A helical minibinder against a GST N-terminal domain protein

The starting design is a 93-residue minibinder that rests its third and fourth helices against a GST N-terminal domain-containing protein from a Clostridia bacterium. All structures and outcomes described here come from computation, and none from experiment.

Target sequence: MLKLYGTTACPSCRRVLEFARKHNIEVEEKDISTDEQSVKEVLEIGGKRQVPLLVDESANISMYESEEIIDYLKQKYVKEDSLLD

Starting design: GELSEDTVAAVYAAIDAVEDPAVQEWLRFQFADEESIAYLLDLVREEGDIDALRETLGNLMAFQMAADEDGALSPEQREQLEDFLARLRAILN

Predicted starting complex, target first:
């Protein structure tokens, strides 16, 4: 459903994962440093040699840039009430 | 865990010591701010297997730097990355 392409060596990827964990957003992690198939998928889906890449299959959307990804997750998957916790 | 000015300066000096300009530039880009430097140092401190961190970081660098599908670092680039991580380990000791 939600896939995040990245790796642990990537600080921007960490920021997205920490946001997702904080808000209980389930994300499948795809590690481009250890999985050649994930490298191919980033290039085919996003078209850039860049991480993080978010893919939301339910919406047929993909996007780069950790701040844009966080804004997207916030708007679509974070309830207003959970931001007040 | 706080970053002192001396620690930050030592990390920048370690980056400056990298001879390959592409590797040096990539490291400057990846670790351009104190938050990124702190994260890198935590990875070095917490990893019992520095060889695994070297491979992960090297694969990320190769992915972002590659002009073609292979995305491989040269033996010289891999060695310089190893030297860089060894310098970071020394900073933490």

On the binder's third helix, E35 forms a salt bridge with target R15, and S36 lies against target P11. Binder Y39 covers target T8, P11 and R14 and hydrogen bonds to the backbone of that threonine. On the fourth helix, L57 meets target A9, L60 sits against the target loop bearing T7, A9 and C10, and N59 hydrogen bonds to the backbone of target S33. Binder F63 lodges among target I32, V39, V42, R49 and Q50, while binder F63, A66 and D68 make backbone hydrogen bonds with target R49.

Each variant is made from the current lead, initially the starting design. All substitutions are in the binder, and they are carried forward only when predicted binding improves.

The first variant combines Y39W and E69I. Versus the current lead, it is predicted to bind worse. Tryptophan keeps the tyrosine's packing partners and adds target A9, but loses the hydrogen bond to the target T8 backbone. In the loop after the fourth helix, isoleucine gives up the glutamate's faint contact with target R49. Either loss could contribute.

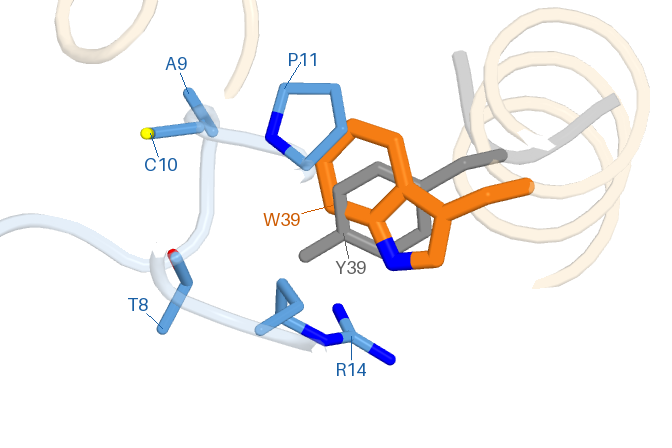
Y39W is shown beside target T8, A9, P11 and R14, with the old side chain in gray, the new one in orange and target residues in blue. In every panel, a dashed line is a polar contact in that particular model; the discussion ignores those that don't recur across predictions.

With Q64L, on the fourth helix, the modelled grip on the target loosens sharply. The glutamine only grazes target R49 and V51, yet with leucine the binder can no longer be placed reliably. Such light contacts do not explain so large an effect.

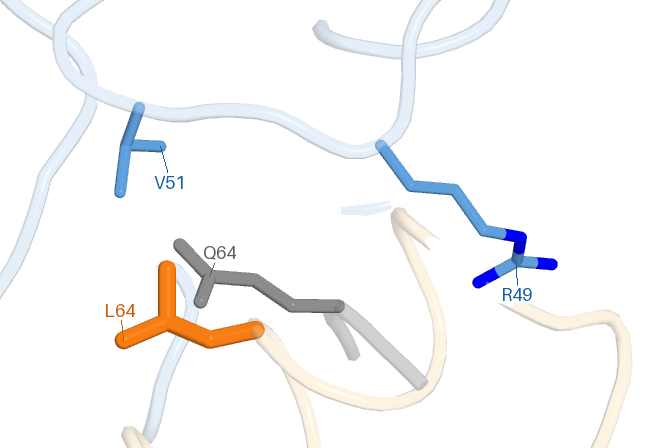
Q64L is laid onto the earlier design's pose, beside target R49 and V51.

For the E69Q variant, the prediction is that it binds the target about the same. The marginal contact with target R49 fades when the acid becomes an amide, suggesting that this loop charge contributes little. The lead keeps E69.

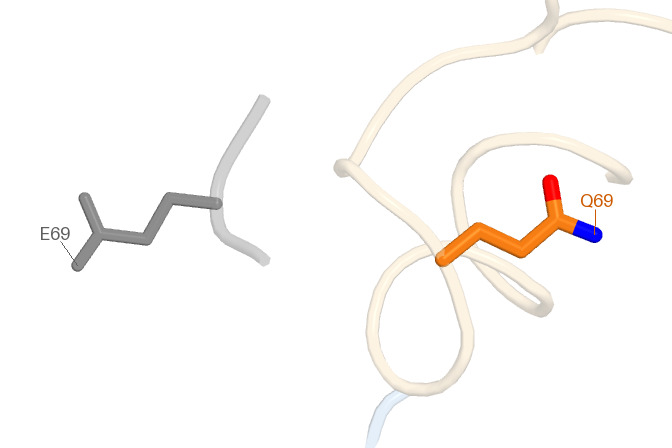
E69Q is shown with the old binder laid onto the new pose and no target residue close enough to draw.

Y39D is expected to make the design a looser binder than the current lead. A short carboxylate replaces the ring that spans target T8, P11 and R14, and no dependable binding mode emerges. An acid might seem suited to the nearby arginine, but it probably cannot make up for the tyrosine's reach and surface.

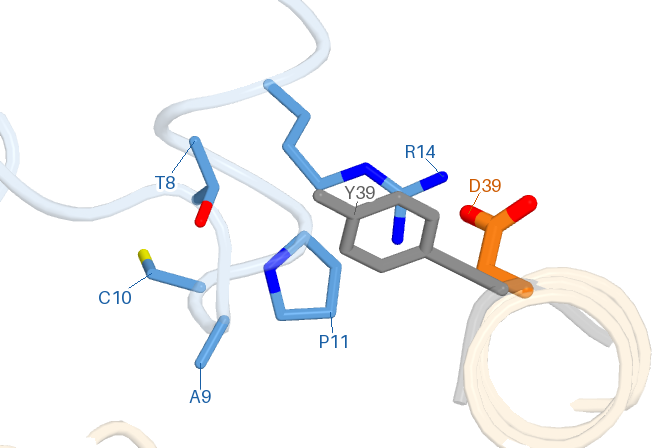
Y39D is shown with target T8, A9, C10, P11 and R14.

Compared with the current lead, F63W binds worse in the calculation. The indole retains all of the phenylalanine's packing partners and reaches target V51 as well. However, the backbone hydrogen bond to target R49 disappears, and binder N59 loses both its hydrogen bond and its packing with target S33. The larger ring may fit only by displacing its own helix.

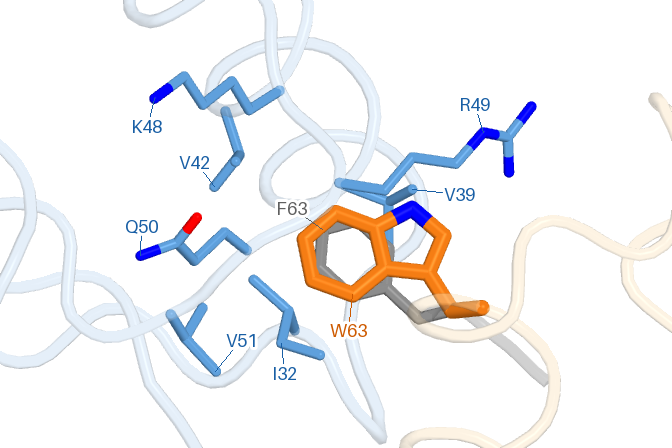
F63W is shown among target I32, V39, V42, R49, Q50 and V51.

When E35D and L60P are made together, the predicted grip loosens greatly. Neither the salt bridge to target R15 nor the packing against target T7, A9 and C10 can be followed into the variant, whose placement is uncertain. Proline is the likelier cause, since it lacks the amide hydrogen a helix needs, but the shortened acid may share responsibility.

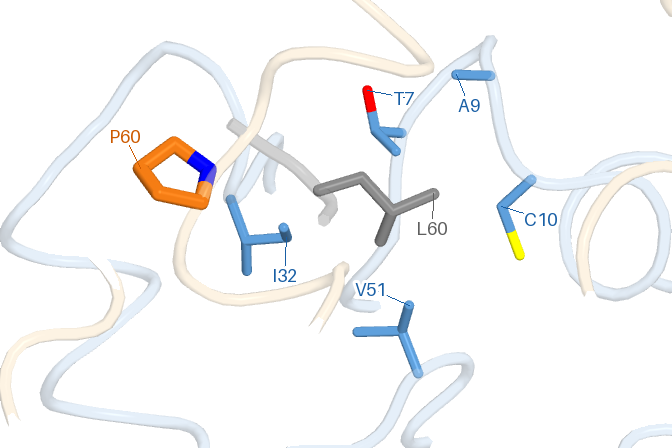
L60P is laid onto the earlier design's pose, near target T7, A9, C10, I32 and V51.

The variant carrying T56H and L57R is computed to bind the target far worse. In the lead, binder T56 skims target T7, T8, A9 and S33, while L57 rests on target A9. The variant finds no convincing position. Crowding by the imidazole and burial of the arginine's charge are both plausible, and the pair does not distinguish them.

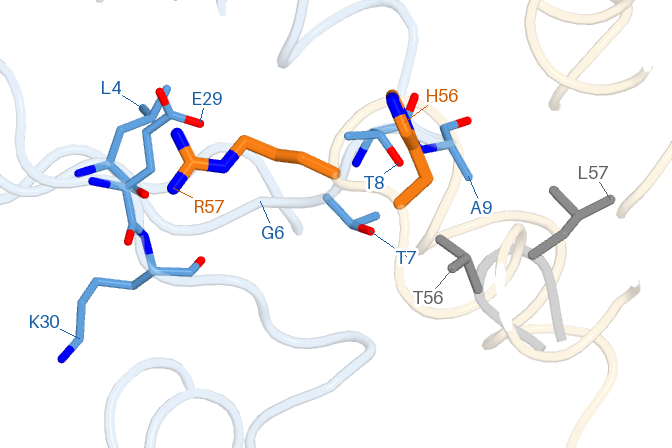
T56H and L57R are laid onto the earlier design's pose, near target T7, T8, A9, E29 and K30.

S36W likely makes a looser binder than the current lead, according to the model. Serine sits directly against target P11, and with tryptophan there the arrangement of the complex becomes doubtful. The space beside the proline may be too small for an indole.

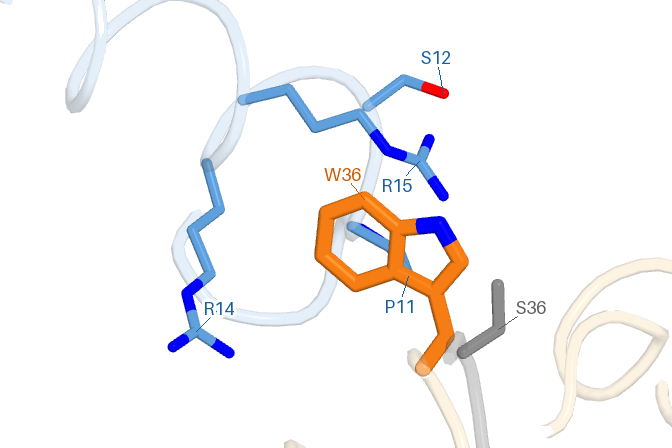
S36W is laid onto the earlier design's pose, beside target P11, S12, R14 and R15.

Against the current lead, Y39F with L57Y is predicted to bind far worse. One substitution removes the hydroxyl that bonds to the target T8 backbone, and the other puts a large ring where leucine meets target A9. No trustworthy complex results, so the effects of a lost bond and possible crowding cannot be separated.

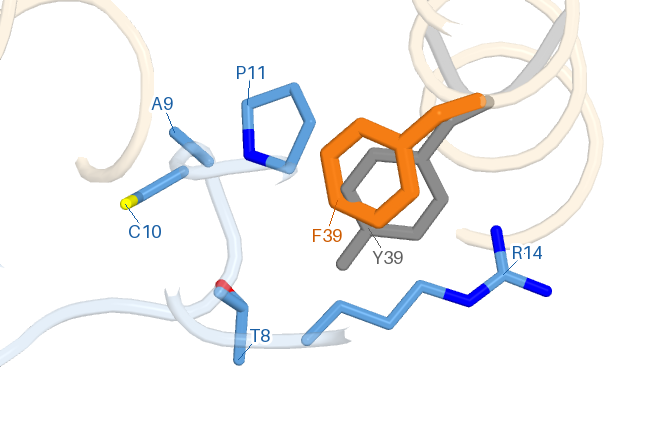
Y39F is laid onto the earlier design's pose, with target T8, A9, C10, P11 and R14.

The computed grip of the Y39K variant loosens. The tyrosine's packing and hydrogen bond give way to an ill-defined interface. Lysine has length but no flat face, and it would bring positive charge close to target R14. Since aspartate also fares worse, loss of the phenolic ring is the simpler explanation for both.

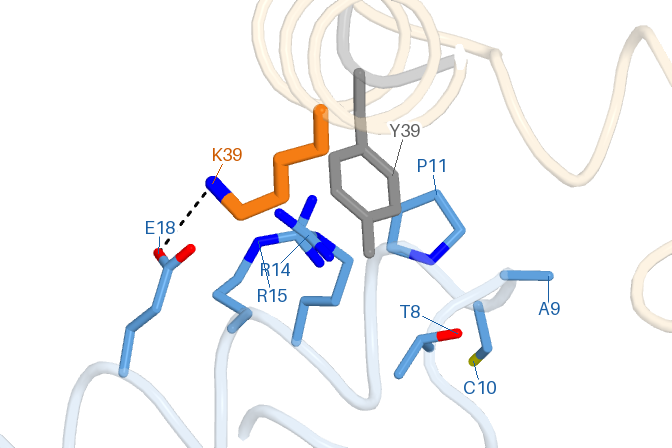
Y39K is shown with target T8, P11, R14, R15 and E18.

For D68N, the calculation indicates about the same binding as the lead. This loop residue loses its backbone hydrogen bond to target R49 and keeps no persistent contact, so that bond appears dispensable. The substitution is not carried forward.

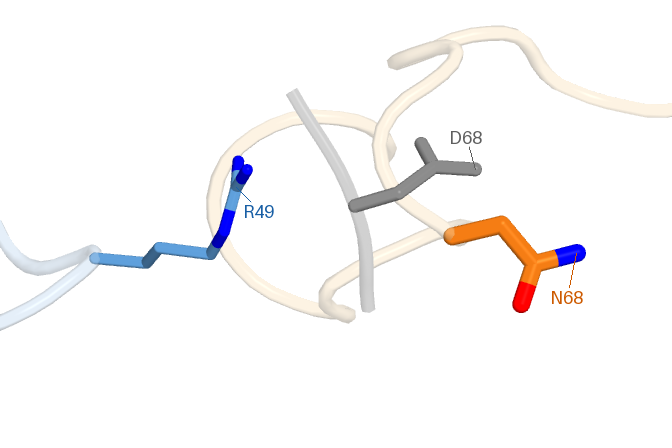
D68N is shown near target R49.

F31A is expected to leave the binder looser than the current lead. The phenylalanine, in a loop before the third helix, only brushes target P11, yet trimming it to a methyl group leaves the binding mode unresolved. The ring may support the binder's local shape, though its target contact alone does not account for the result.

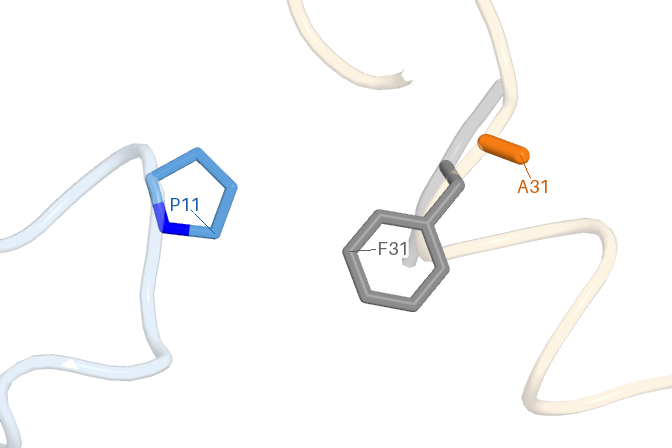
F31A is shown beside target P11.

Versus the current lead, the combination of Y39F and F63W is modelled as binding worse. It alters both the ring over target T8, P11 and R14 and the ring lodged beside target I32, V39 and V42, and the binder's position becomes uncertain. F63W is already unfavorable alone, and removing the tyrosine hydroxyl does not rescue it.

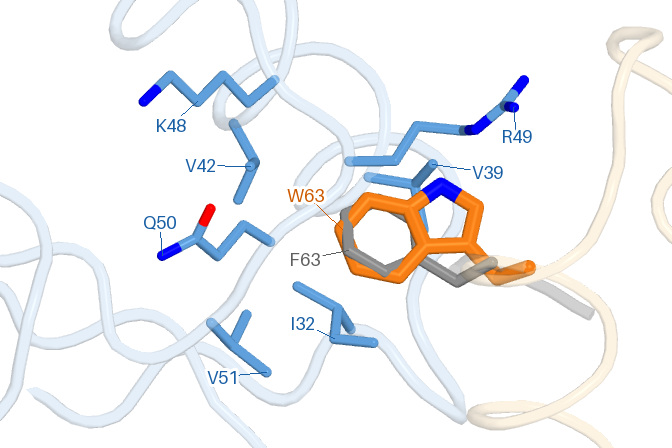
F63W in the paired variant is shown among target I32, V39, V42, R49, Q50 and V51.

With F31Y, the predicted grip on the target tightens. Where phenylalanine scarcely reaches target P11, tyrosine lies against it and hydrogen bonds to the backbone of target A9. Binder Q30 also comes into contact with that proline. The added hydroxyl probably fastens the ring to an available backbone group, turning a glancing contact into a defined one. This variant becomes the current lead.

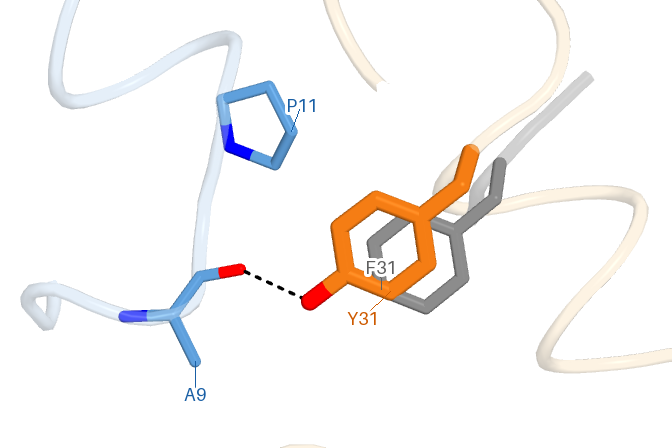
F31Y is shown with target A9 and P11.

The prediction for Q64K, made on the new lead, is that it binds the target worse. Lysine keeps a slight contact with target R49 and loses the one with target V51. Repulsion from the arginine is possible, but uncharged leucine is also unfavorable here, so glutamine may have a role that these contacts do not reveal.

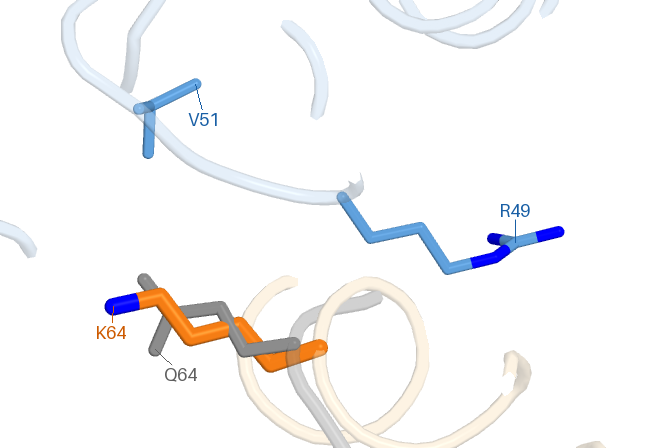
Q64K is shown beside target R49 and V51.

L60S is predicted to make a far looser binder than the current lead. Leucine covers target T7, A9 and C10, whereas the serine variant has no well-defined place on the target. A small polar side chain presumably leaves a gap where the interface needs nonpolar bulk.

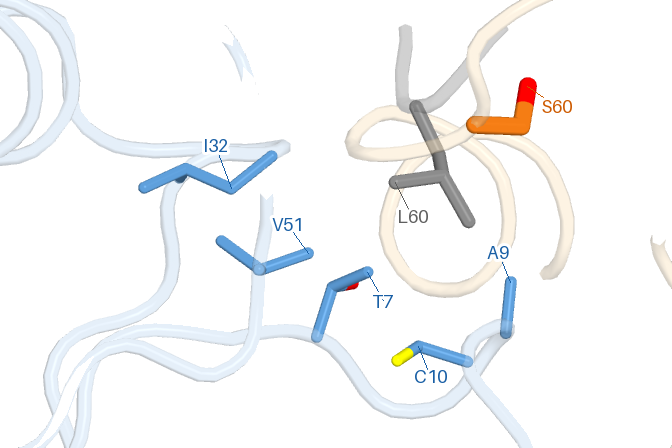
L60S is laid onto the earlier design's pose, near target T7, A9, C10, I32 and V51.

Relative to the current lead, S36D with L60F binds better in the model. Binder S36, which in this lead hydrogen bonds to target R15, becomes an aspartate that forms a salt bridge with it while staying against target P11. Phenylalanine preserves the leucine's contacts with target T7, A9 and C10 and extends to target V51. Elsewhere, binder T56 gains a backbone hydrogen bond to target S33, and binder Q30 leaves target P11. Charge pairing and fuller packing may both help, but neither is tested alone. Both substitutions join F31Y in the lead.

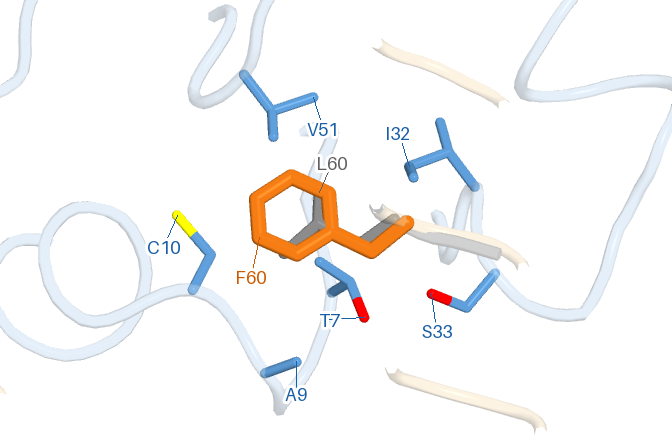
L60F is shown among target T7, A9, C10, I32, S33 and V51.

The modelled grip of the L43F variant tightens. On the third helix, leucine hardly reaches target T8 and A9, while phenylalanine packs against both. Binder Y39 gives up its packing and hydrogen bond at target T8, and now lies against target R15 and hydrogen bonds to target E18. The salt bridge from binder E35 to target R15, which has lapsed in the preceding lead, returns. The new ring seems to take over the target loop and let the tyrosine engage the adjoining helix. L43F is carried forward.

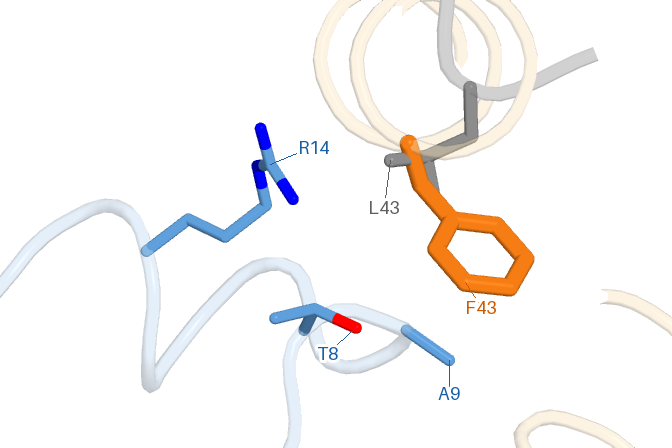
L43F is shown with target T8, A9 and R14.

For the F60I variant, the computed result is far worse binding. In the current lead the ring covers target T7, A9 and C10, but isoleucine contacts target T7 and I32 instead. Binder T56 loses its bond to target S33, and binder F63 loses a contact it has by now made with target V51. Renewed contact between binder Q30 and target P11 does not compensate. Because leucine serves at this position in earlier leads, shape is the likely issue: isoleucine branches next to the backbone and may not project far enough across the loop.

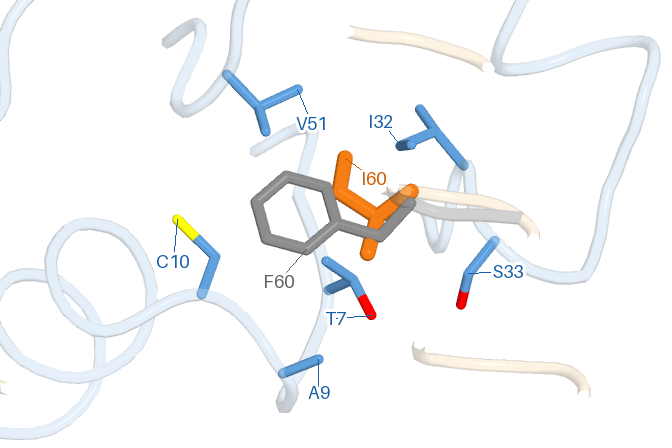
F60I is shown among target T7, A9, C10, I32, S33 and V51.

The best design overall carries F31Y, S36D, L43F and L60F. It is predicted to bind far better than the starting design, and its interface is modelled with confidence.

Final design: GELSEDTVAAVYAAIDAVEDPAVQEWLRFQYADEEDIAYLLDFVREEGDIDALRETLGNFMAFQMAADEDGALSPEQREQLEDFLARLRAILN

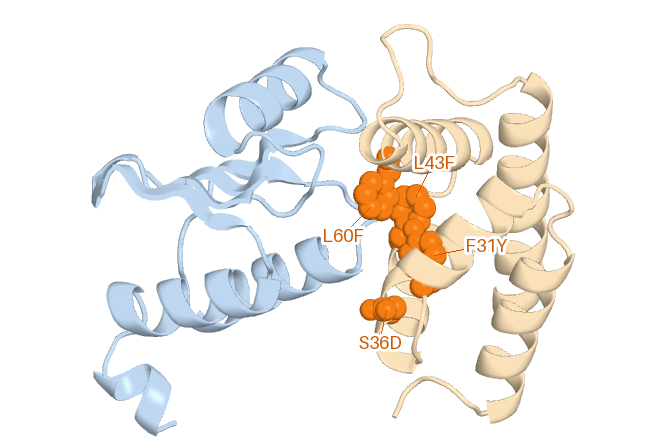
The final complex is shown with the target in pale blue, the binder in pale orange and the side chains that differ from the start as orange spheres.

The predictions favor a binder that surrounds the target stretch from T7 to P11 with aromatic side chains. Tyrosine at binder position 31 offers a ring to target P11 and a hydroxyl to the target A9 backbone, while phenylalanine at 43 covers target T8 and A9. Binder position 60 needs a nonpolar side chain that reaches target A9 and C10, as leucine and phenylalanine do. Phenylalanine at 63 suits the pocket around target I32, V39 and V42, with binder T56 and N59 hydrogen bonding to target S33 nearby.

Along the charged target helix, the favored design pairs binder E35 and D36 with target R15, and binder E46 with target R14. Tyrosine at binder position 39 supplies both broad packing and a hydrogen bond to target E18. The charges at binder positions 68 and 69 appear to matter little, whereas Q64 is best retained despite its sparse contacts.

The predictions disfavor tryptophan at binder positions 36 and 63, a charge at 39, alanine at 31, and serine or isoleucine at 60. Proline at 60 and bulkier residues at 56 and 57 are also suspect, although they appear only in paired substitutions. Added size seems to help where it closes a gap, and to hurt where the existing side chain already fills the space.